A nanobody against a DUF302 domain-containing protein

A methionine in a loop of the target lies at the centre of this site, surrounded by side chains from the nanobody's framework and all three of its CDR loops. The target is a DUF302 domain-containing protein from a Chloroflexota bacterium. Every structure and every gain or loss in binding described here is computed, and none has been checked by measurement.

Target sequence: MFQVMLEFDEEWAVNDSHRVEGNFDCEIAVSPIIAKRRAGVYLAMHVTMMTLAGTPTLVVGERPVWRCPVYFNYLPLGEVGTLGTIEVDAQTGEAIPLTPEQISAMQERANAIATRLAPRAVAAV

Starting nanobody: EVQLVESGGGLVQTGDSLRLSCAASGSISSGFIAAWFRQAPGKQRELVARVFGDGSTLYADFAKVRFTISRDTAKQTVYLQMSSLRPEDTAVYYCAVAANGRDYWGQGTQVTVSS

This is the structural model for those sequences.
């Protein structure tokens, strides 16, 4: 099961109401299961093995993408905390590359969580 | 300090099977995450397979059918069973483990598949 998000670039005036109606027709060549897998592969290679891609949302705008939340994943806690998001092109199936800044930020968040949860040596052996 | 030692690599023929092993020295948490990566000459390192703390797995597309990742948490060892090997599987295979809040990497073992 997946959700669909529509993004609009219209400005919304304060105290106005707007009706939104629309149809969209686009080809989605990549299933959400495949997109999630591709995101997971990318995250393991570039961020840390303690990542997990969550349930994709189809985002329809300039071009369709699968947007996945990125979770910290460490047993026994399972999915703990959100590290950011990653997108997979819904036509090609390629993960849209994270910038070095995004990767560093995700790694820093993951390390902070891991440090709080990981056992620590209290004395040198 | 945790160190990973890969073994089981070598020269094989197309169609052969090969089992890679990776043993961790030092104490690591029982719910460790493990993965195998590979790097062919002139190419970037790519994920082959990952096993999560709960035992679920994630495979790269090329590996889904022919490769199986597993681990023995009591022995702190990670395995990659490779079958129906092809020349394009020729690469250095690296073991990686996420444990104790950190990622650890082995130095790699060479797998060469001749035609």
């Amino acid at each position: 099961m997946f959700q669909v998000m529509l993004e609009f670039d219209e400005e919304w005036a304060v105290n106005d109401s707007h009706r939104v109606e629309g149809n969209f027709d686009c080809e989605i060549a990549v299933s959400p299961i495949i997109a999630k897998r591709r995101a997971g592969v990318y995250l393991a290679m570039h961020v840390t093995m303690m990542t997990l891609a969550g349930t994709p949302t189809l985002v329809v705008g300039e071009r369709p993408v699968w947007r996945c939340p990125v979770y910290f994943n460490y047993l026994p806690l399972g999915e703990v905390g959100t590290l950011g998001t990653i997108e997979v092109d819904a036509q090609t199936g390629e993960a849209i590359p994270l910038t070095p800044e995004q990767i560093s930020a995700m790694q820093e968040r993951a390390n902070a969580i891991a440090t709080r949860l990981a056992p620590r040596a209290v004395a040198a052996v | 300090e945790v160190q990973l030692v890969e073994s089981g690599g070598g020269l094989v023929q197309t169609g052969d099977s090969l089992r890679l092993s990776c043993a961790a020295s030092g104490s690591i948490s029982s719910g460790f995450i493990a993965a195998w990566f590979r790097q062919a000459p002139g190419k970037q390192r790519e994920l082959v397979a990952r096993v999560f703390g709960d035992g679920s797995t994630l495979y790269a597309d090329f590996a889904k059918v022919r490769f199986t990742i597993s681990r023995d948490t009591a022995k702190q060892t990670v395995y990659l069973q490779m079958s129906s090997l092809r020349p394009e599987d020729t690469a250095v295979y690296y073991c990686a483990v996420a444990a104790n809040g950190r990622d650890y990497w082995g130095q790699g073992t060479q797998v060469t598949v001749s035609s």

Numbering runs sequentially along each chain and follows no antibody scheme. The central methionine is target Met49, flanked by Thr48 and Met50. The site also takes in a helical stretch from Arg37 to His46, the strand residues Thr51, Leu52, Asn73 and Tyr74, and the loop residues Leu75 and Pro76. Each step makes one change to the parent sequence, meaning the best design so far.

The first step is L58W in CDR2. Binder Leu58 rests against Arg37, Gly40 and Val41 of the target helix. Swapping in tryptophan is predicted to leave the nanobody about as good a binder, and the parent sequence stays. Trp58 keeps only Val41, while binder Ile33 loses target Met50 and binder Phe52 loses target Leu52. The contacts do not explain why these losses cost so little.

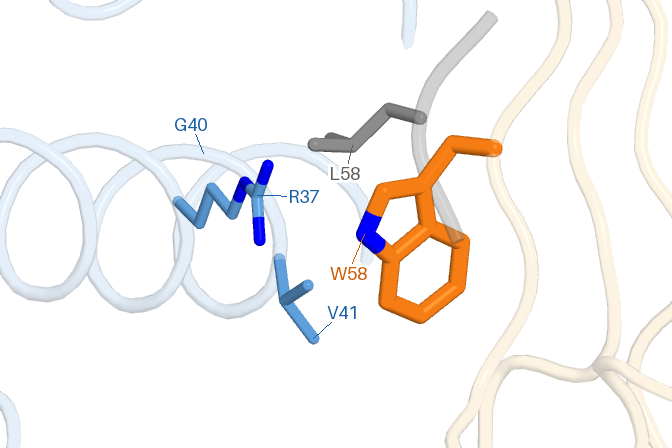
L58W beside target Arg37, Gly40 and Val41, with the old side chain gray, the new one orange and target residues blue. The close-ups each come from a single predicted structure, whose polar contacts are dashed; only those that persist from model to model count as bonds in the text.

Next comes G31K in CDR1, where the glycine only grazes target Leu75. The G31K variant probably binds about equally in the model and is not kept. Lysine also just brushes Leu75, so its length and charge seem to find no partner at this edge of the site.

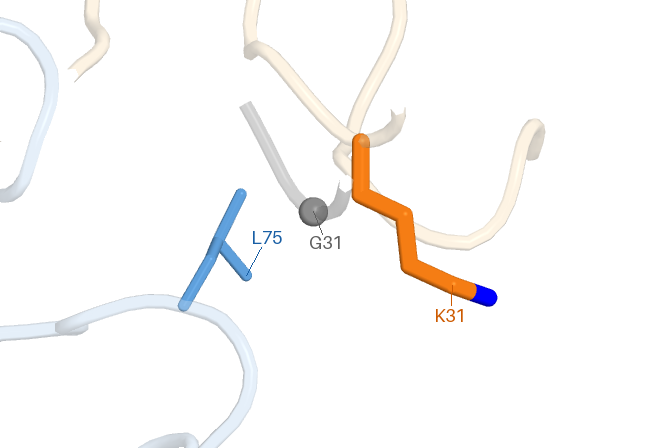
G31K near target Leu75.

D103L changes CDR3. Binder Asp103 hydrogen-bonds to target Thr48 and to the backbone of Met49, and lies against both residues. The prediction for D103L: a far worse binder, which is dropped. The model cannot place the variant on the target with confidence. Leucine is close to aspartate in size but its side chain cannot accept hydrogen bonds, which suggests that these bonds help anchor the nanobody.

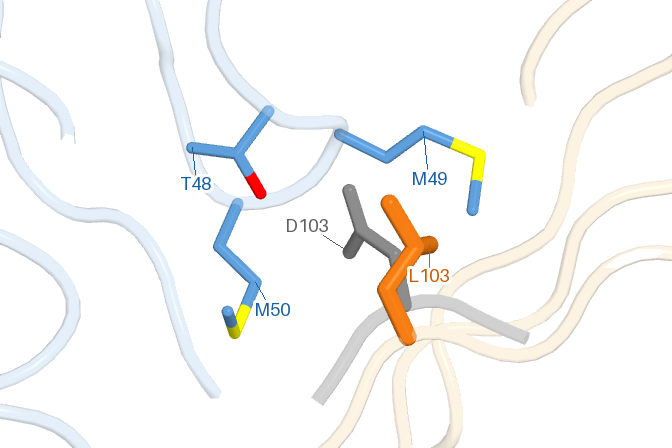
D103L overlaid on the parent pose, with target Thr48, Met49 and Met50.

G53D adds a side chain in CDR2, where the glycine makes only glancing contact with target Leu75. Swapping in aspartate is expected to make the nanobody a stronger binder, and this becomes the parent sequence. Asp53 packs against Leu75, and binder Ile33 now reaches Leu75 too. Some contacts go: Ile33 with target Met50, binder Phe37 with target Ala44, and the hydrogen bond from binder Arg50 to the backbone of target Thr51. No salt bridge appears, so the benefit may come from a closer fit around Leu75.

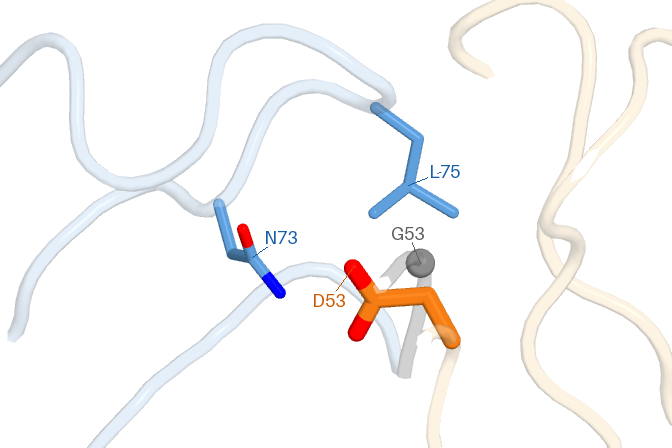
G53D with target Asn73 and Leu75.

D53I follows, replacing the aspartate that lies against target Leu75. The D53I variant is predicted to bind worse, so Asp53 stays. The pose shifts and Ile53 contacts both Tyr74 and Leu75. Binder Phe37 and Arg50 recover contacts, but Ile33 loses Leu75. A hydrophobic residue looks like a natural partner for leucine, yet this branched one may disturb the neighbouring fit.

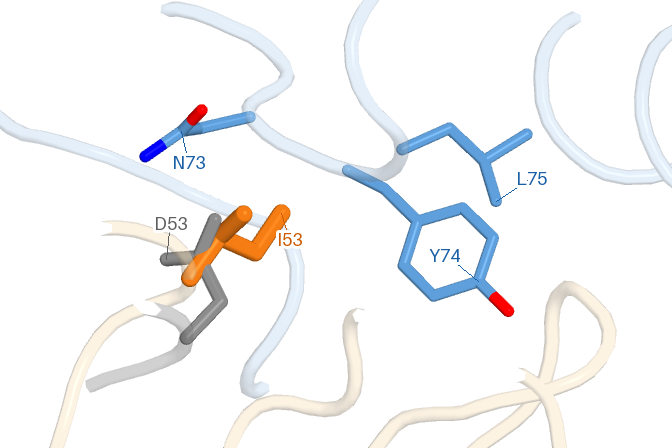
D53I with target Asn73, Tyr74 and Leu75.

R50F alters CDR2, where binder Arg50 donates a hydrogen bond to the backbone of target Met49. The computed result: a worse binder, not carried forward. Phe50 sits against target Ala44 and Met49 but has no donor to offer. Nonpolar packing apparently does not make up for the lost backbone bond.

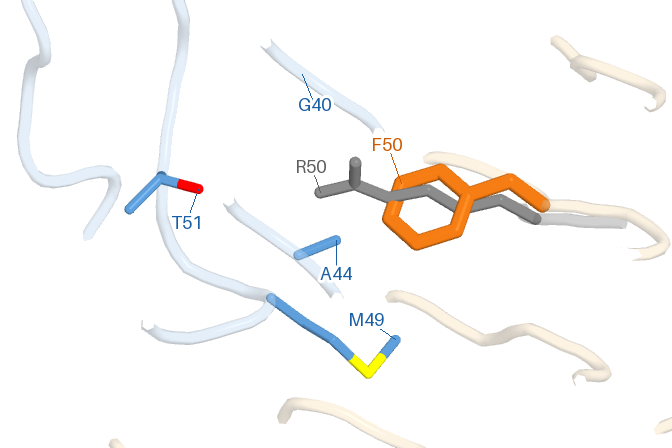
R50F with target Gly40, Ala44, Met49 and Thr51.

F32S removes an aromatic ring from CDR1 that has little contact with the target beyond brushing Leu75. Swapping in serine is predicted to weaken binding, and the parent sequence is unchanged. Ser32 is just as peripheral, but the interface rearranges. Binder Ile33, Phe37 and Leu47 pick up target Met50, Met49 and Met45 respectively, while Ile33 leaves Leu75 and Asp103 loses its hydrogen bond and packing with target Thr48. Phe32 may matter indirectly, by supporting the shape of the binding loops.

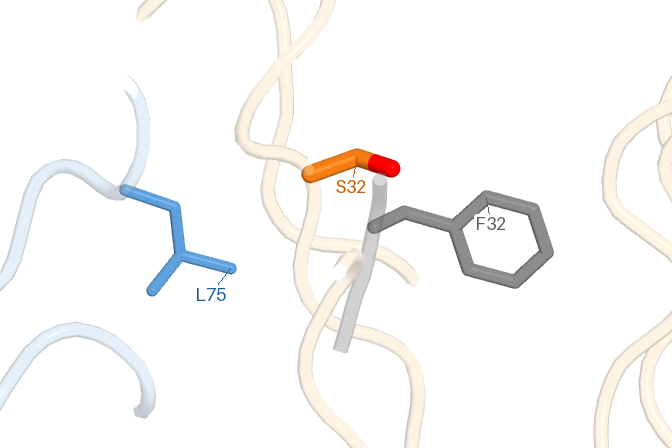
F32S near target Leu75.

D103L is now tried on the parent sequence carrying Asp53, where Asp103 still bonds to target Thr48 and the Met49 backbone. This variant probably binds far worse, by the calculation, and is discarded. Again no reliable pose emerges, so the improvement in CDR2 does not seem to cover for the missing carboxylate.

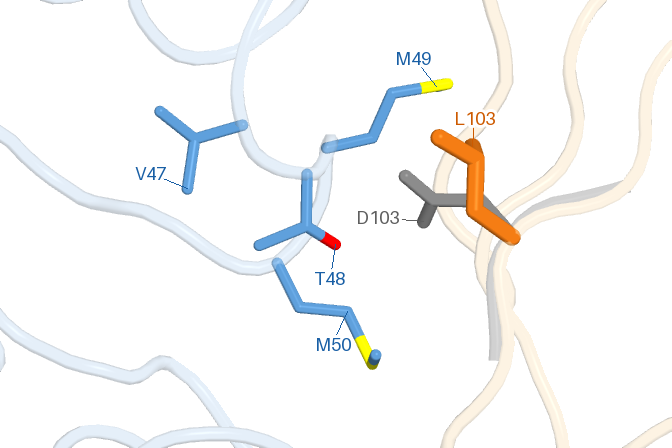
D103L overlaid on the parent pose, with target Val47, Thr48, Met49 and Met50.

D103E replaces the same aspartate, bonded to target Thr48 and Met49, with an acid one carbon longer. The prediction: a better binder, and the new parent sequence. Glu103 keeps both hydrogen bonds and the packing on Met49, though it no longer packs against Thr48. Binder Ile33 regains target Met50, Leu47 reaches target Met45, and Arg50 bonds to the Thr51 backbone again. The extra reach plausibly preserves the anchor while letting the rest of the nanobody settle.

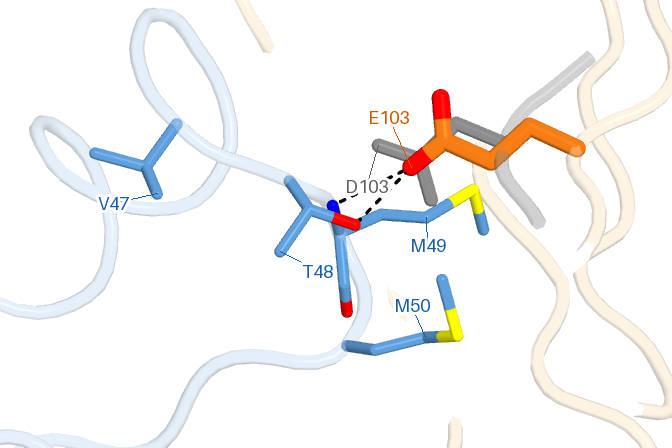
D103E with target Val47, Thr48, Met49 and Met50.

A98K puts a long, charged side chain in CDR3, where binder Ala98 nestles against target Met49 and Met50. Swapping in lysine is expected to leave a much weaker binder, and the alanine stays. The variant has no dependable pose. The space beside the methionines is probably too tight and too nonpolar to suit lysine.

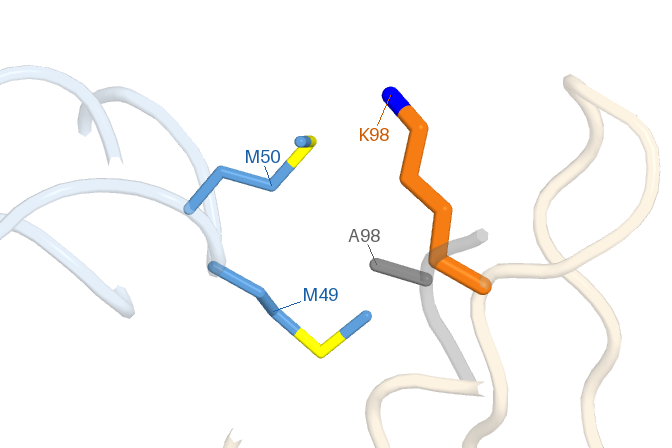
A98K with target Met49 and Met50.

I33V shortens a CDR1 residue by one carbon. Binder Ile33 currently spans target Met49, Met50 and Leu75. The I33V variant is predicted to bind far worse and is set aside. Val33 only skims Met49, Asn73 and Leu75. The isoleucine's full length appears necessary to bridge the two hydrophobic patches, so even a conservative change is costly here.

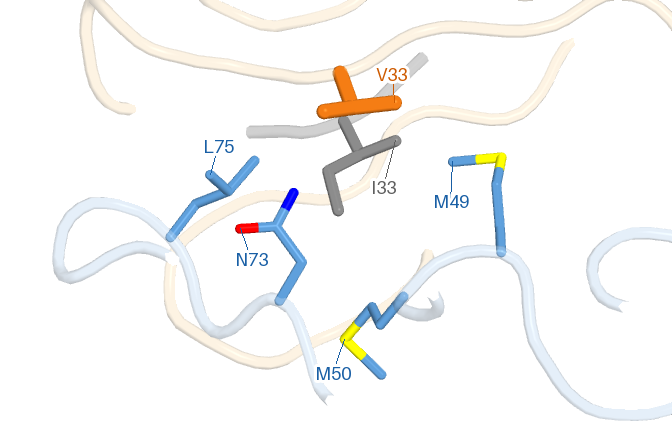
I33V with target Met49, Met50, Asn73 and Leu75.

D53I returns, this time alongside Glu103, with Asp53 still resting on target Leu75. The modelled outcome: a worse binder, so the parent sequence holds. Ile53 again covers Tyr74 and Leu75. The backbone of binder Gly101 gains a hydrogen bond to target Tyr74 and Phe37 gains Ala44, but Ile33 loses both Met50 and Leu75. In both backgrounds, isoleucine at 53 seems to win its contacts at the expense of Ile33.

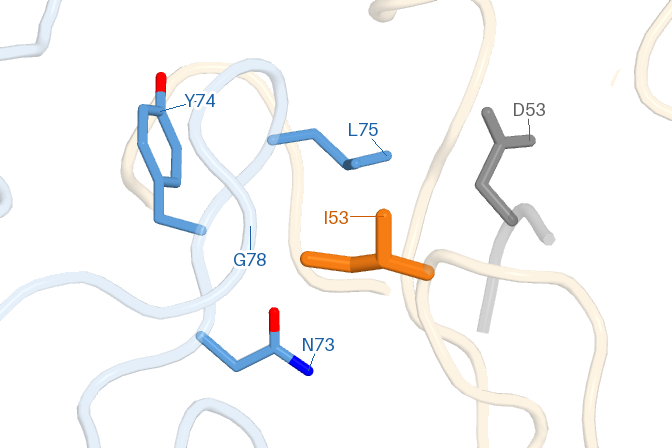
D53I with target Asn73, Tyr74, Leu75 and Gly78.

G31H places a ring on the CDR1 glycine at the fringe of target Leu75. Swapping in histidine is predicted to weaken the binder, and the change is not kept. His31 reaches target Pro76, binder Phe37 meets Ala44, and Arg50 bonds to the backbone of target Gly40, while Ile33 loses Met50. Reaching Pro76 may pull CDR1 slightly out of place.

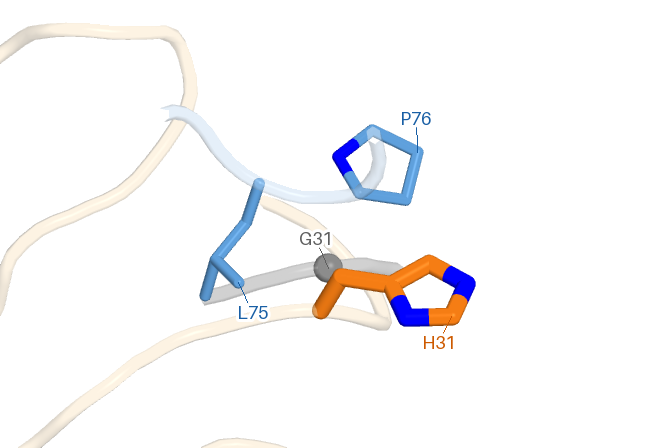
G31H with target Leu75 and Pro76.

L58P revisits the binder leucine lying along target Arg37, Gly40 and Val41. The L58P variant probably binds far worse in the model and is rejected. Pro58 makes no lasting contact with the target, and new contacts from binder Arg50 to Gly40 and Ala44, and from Glu103 to Thr48, do not compensate. Tryptophan at least reached Val41. Proline likely falls short of the helix and may also distort the binder's backbone.

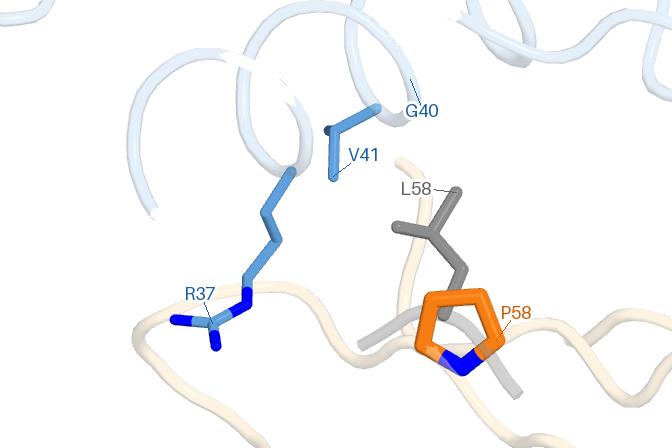
L58P with target Arg37, Gly40 and Val41.

G31Q gives binder Gly31, still barely in reach of target Leu75, a neutral polar side chain. The prediction: a far worse binder, and the glycine stays. Like histidine, Gln31 contacts target Pro76 while Ile33 loses Met50. Lysine, tolerated in the starting design, did neither. That fits a displaced CDR1, although Ile33 has lost Met50 in other steps without harm, and the contacts do not account for the size of this drop.

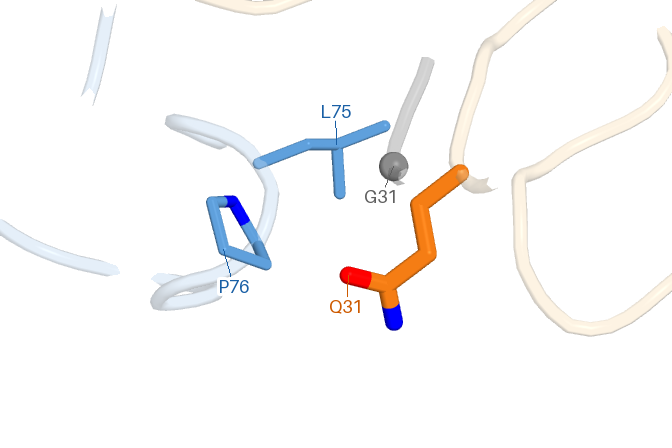
G31Q with target Leu75 and Pro76.

F52M changes the CDR2 phenylalanine that lies against target Leu52 and Asn73. Swapping in methionine is expected to give a stronger binder, and it enters the parent sequence. Binder Met52 keeps both partners, and Phe37 regains target Ala44. A flexible chain may fit these strand residues more easily than a rigid ring, though the contacts change too little to be sure.

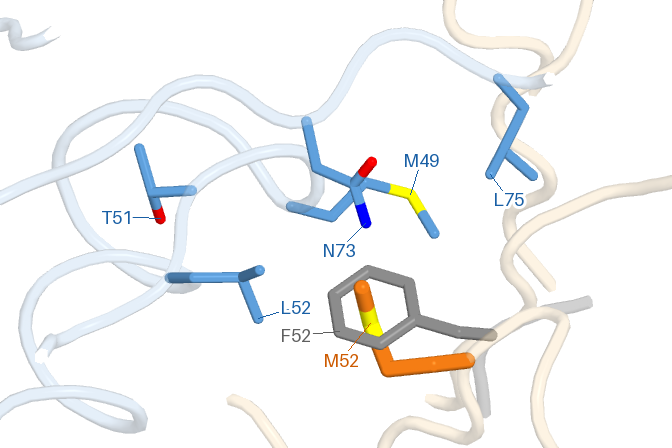
F52M with target Met49, Thr51, Leu52, Asn73 and Leu75.

A98K is tried with Met52 in place, and Ala98 is still tucked against target Met49 and Met50. The A98K variant is predicted to bind far worse and is not adopted. This time there is a pose, with Lys98 against both methionines and binder Lys64 touching target Arg37. However, Glu103 loses its hydrogen bonds to Thr48 and the Met49 backbone, and Phe37 loses Ala44. Making room for lysine seems to dislodge the CDR3 anchor.

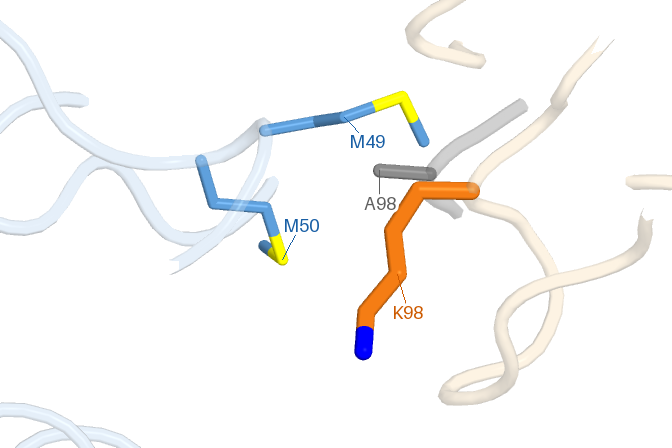
A98K with target Met49 and Met50.

The best design overall carries G53D, D103E and F52M. It is predicted to bind far better than the starting nanobody, and its interface is modelled with confidence.

Final sequence: EVQLVESGGGLVQTGDSLRLSCAASGSISSGFIAAWFRQAPGKQRELVARVMDDGSTLYADFAKVRFTISRDTAKQTVYLQMSSLRPEDTAVYYCAVAANGREYWGQGTQVTVSS

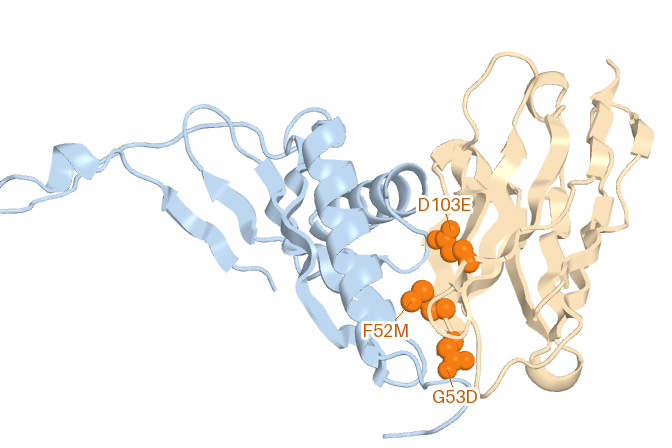
The final complex, with the target pale blue, the binder pale orange and the side chains that differ from the start as orange spheres.

The predictions favor a binder that encloses target Met49 and Met50 in close nonpolar packing while hydrogen-bonding to the edges of that loop. This means a full-length isoleucine at binder position 33, reaching across to target Leu75, and a small alanine at 98. Position 103 needs a carboxylate for Thr48 and the Met49 backbone, with glutamate preferred, and Arg50 supplies donors for the backbone of Met49 and Thr51.

Around this core, the models prefer methionine at binder position 52 against target Leu52 and Asn73, aspartate at 53 beside Leu75, and a hydrophobic side chain at 58 long enough to reach Val41. Binder Ala35 and Ala96 also touch Met49, Phe37 and Leu47 cover the target helix, and Asp61 forms salt bridges with Arg37 and Arg38, but no step tests these positions. The predictions disfavor leucine at 103, lysine at 98, valine at 33, phenylalanine at 50, isoleucine at 53, proline at 58, serine in place of Phe32, and side chains at 31 that reach toward target Pro76.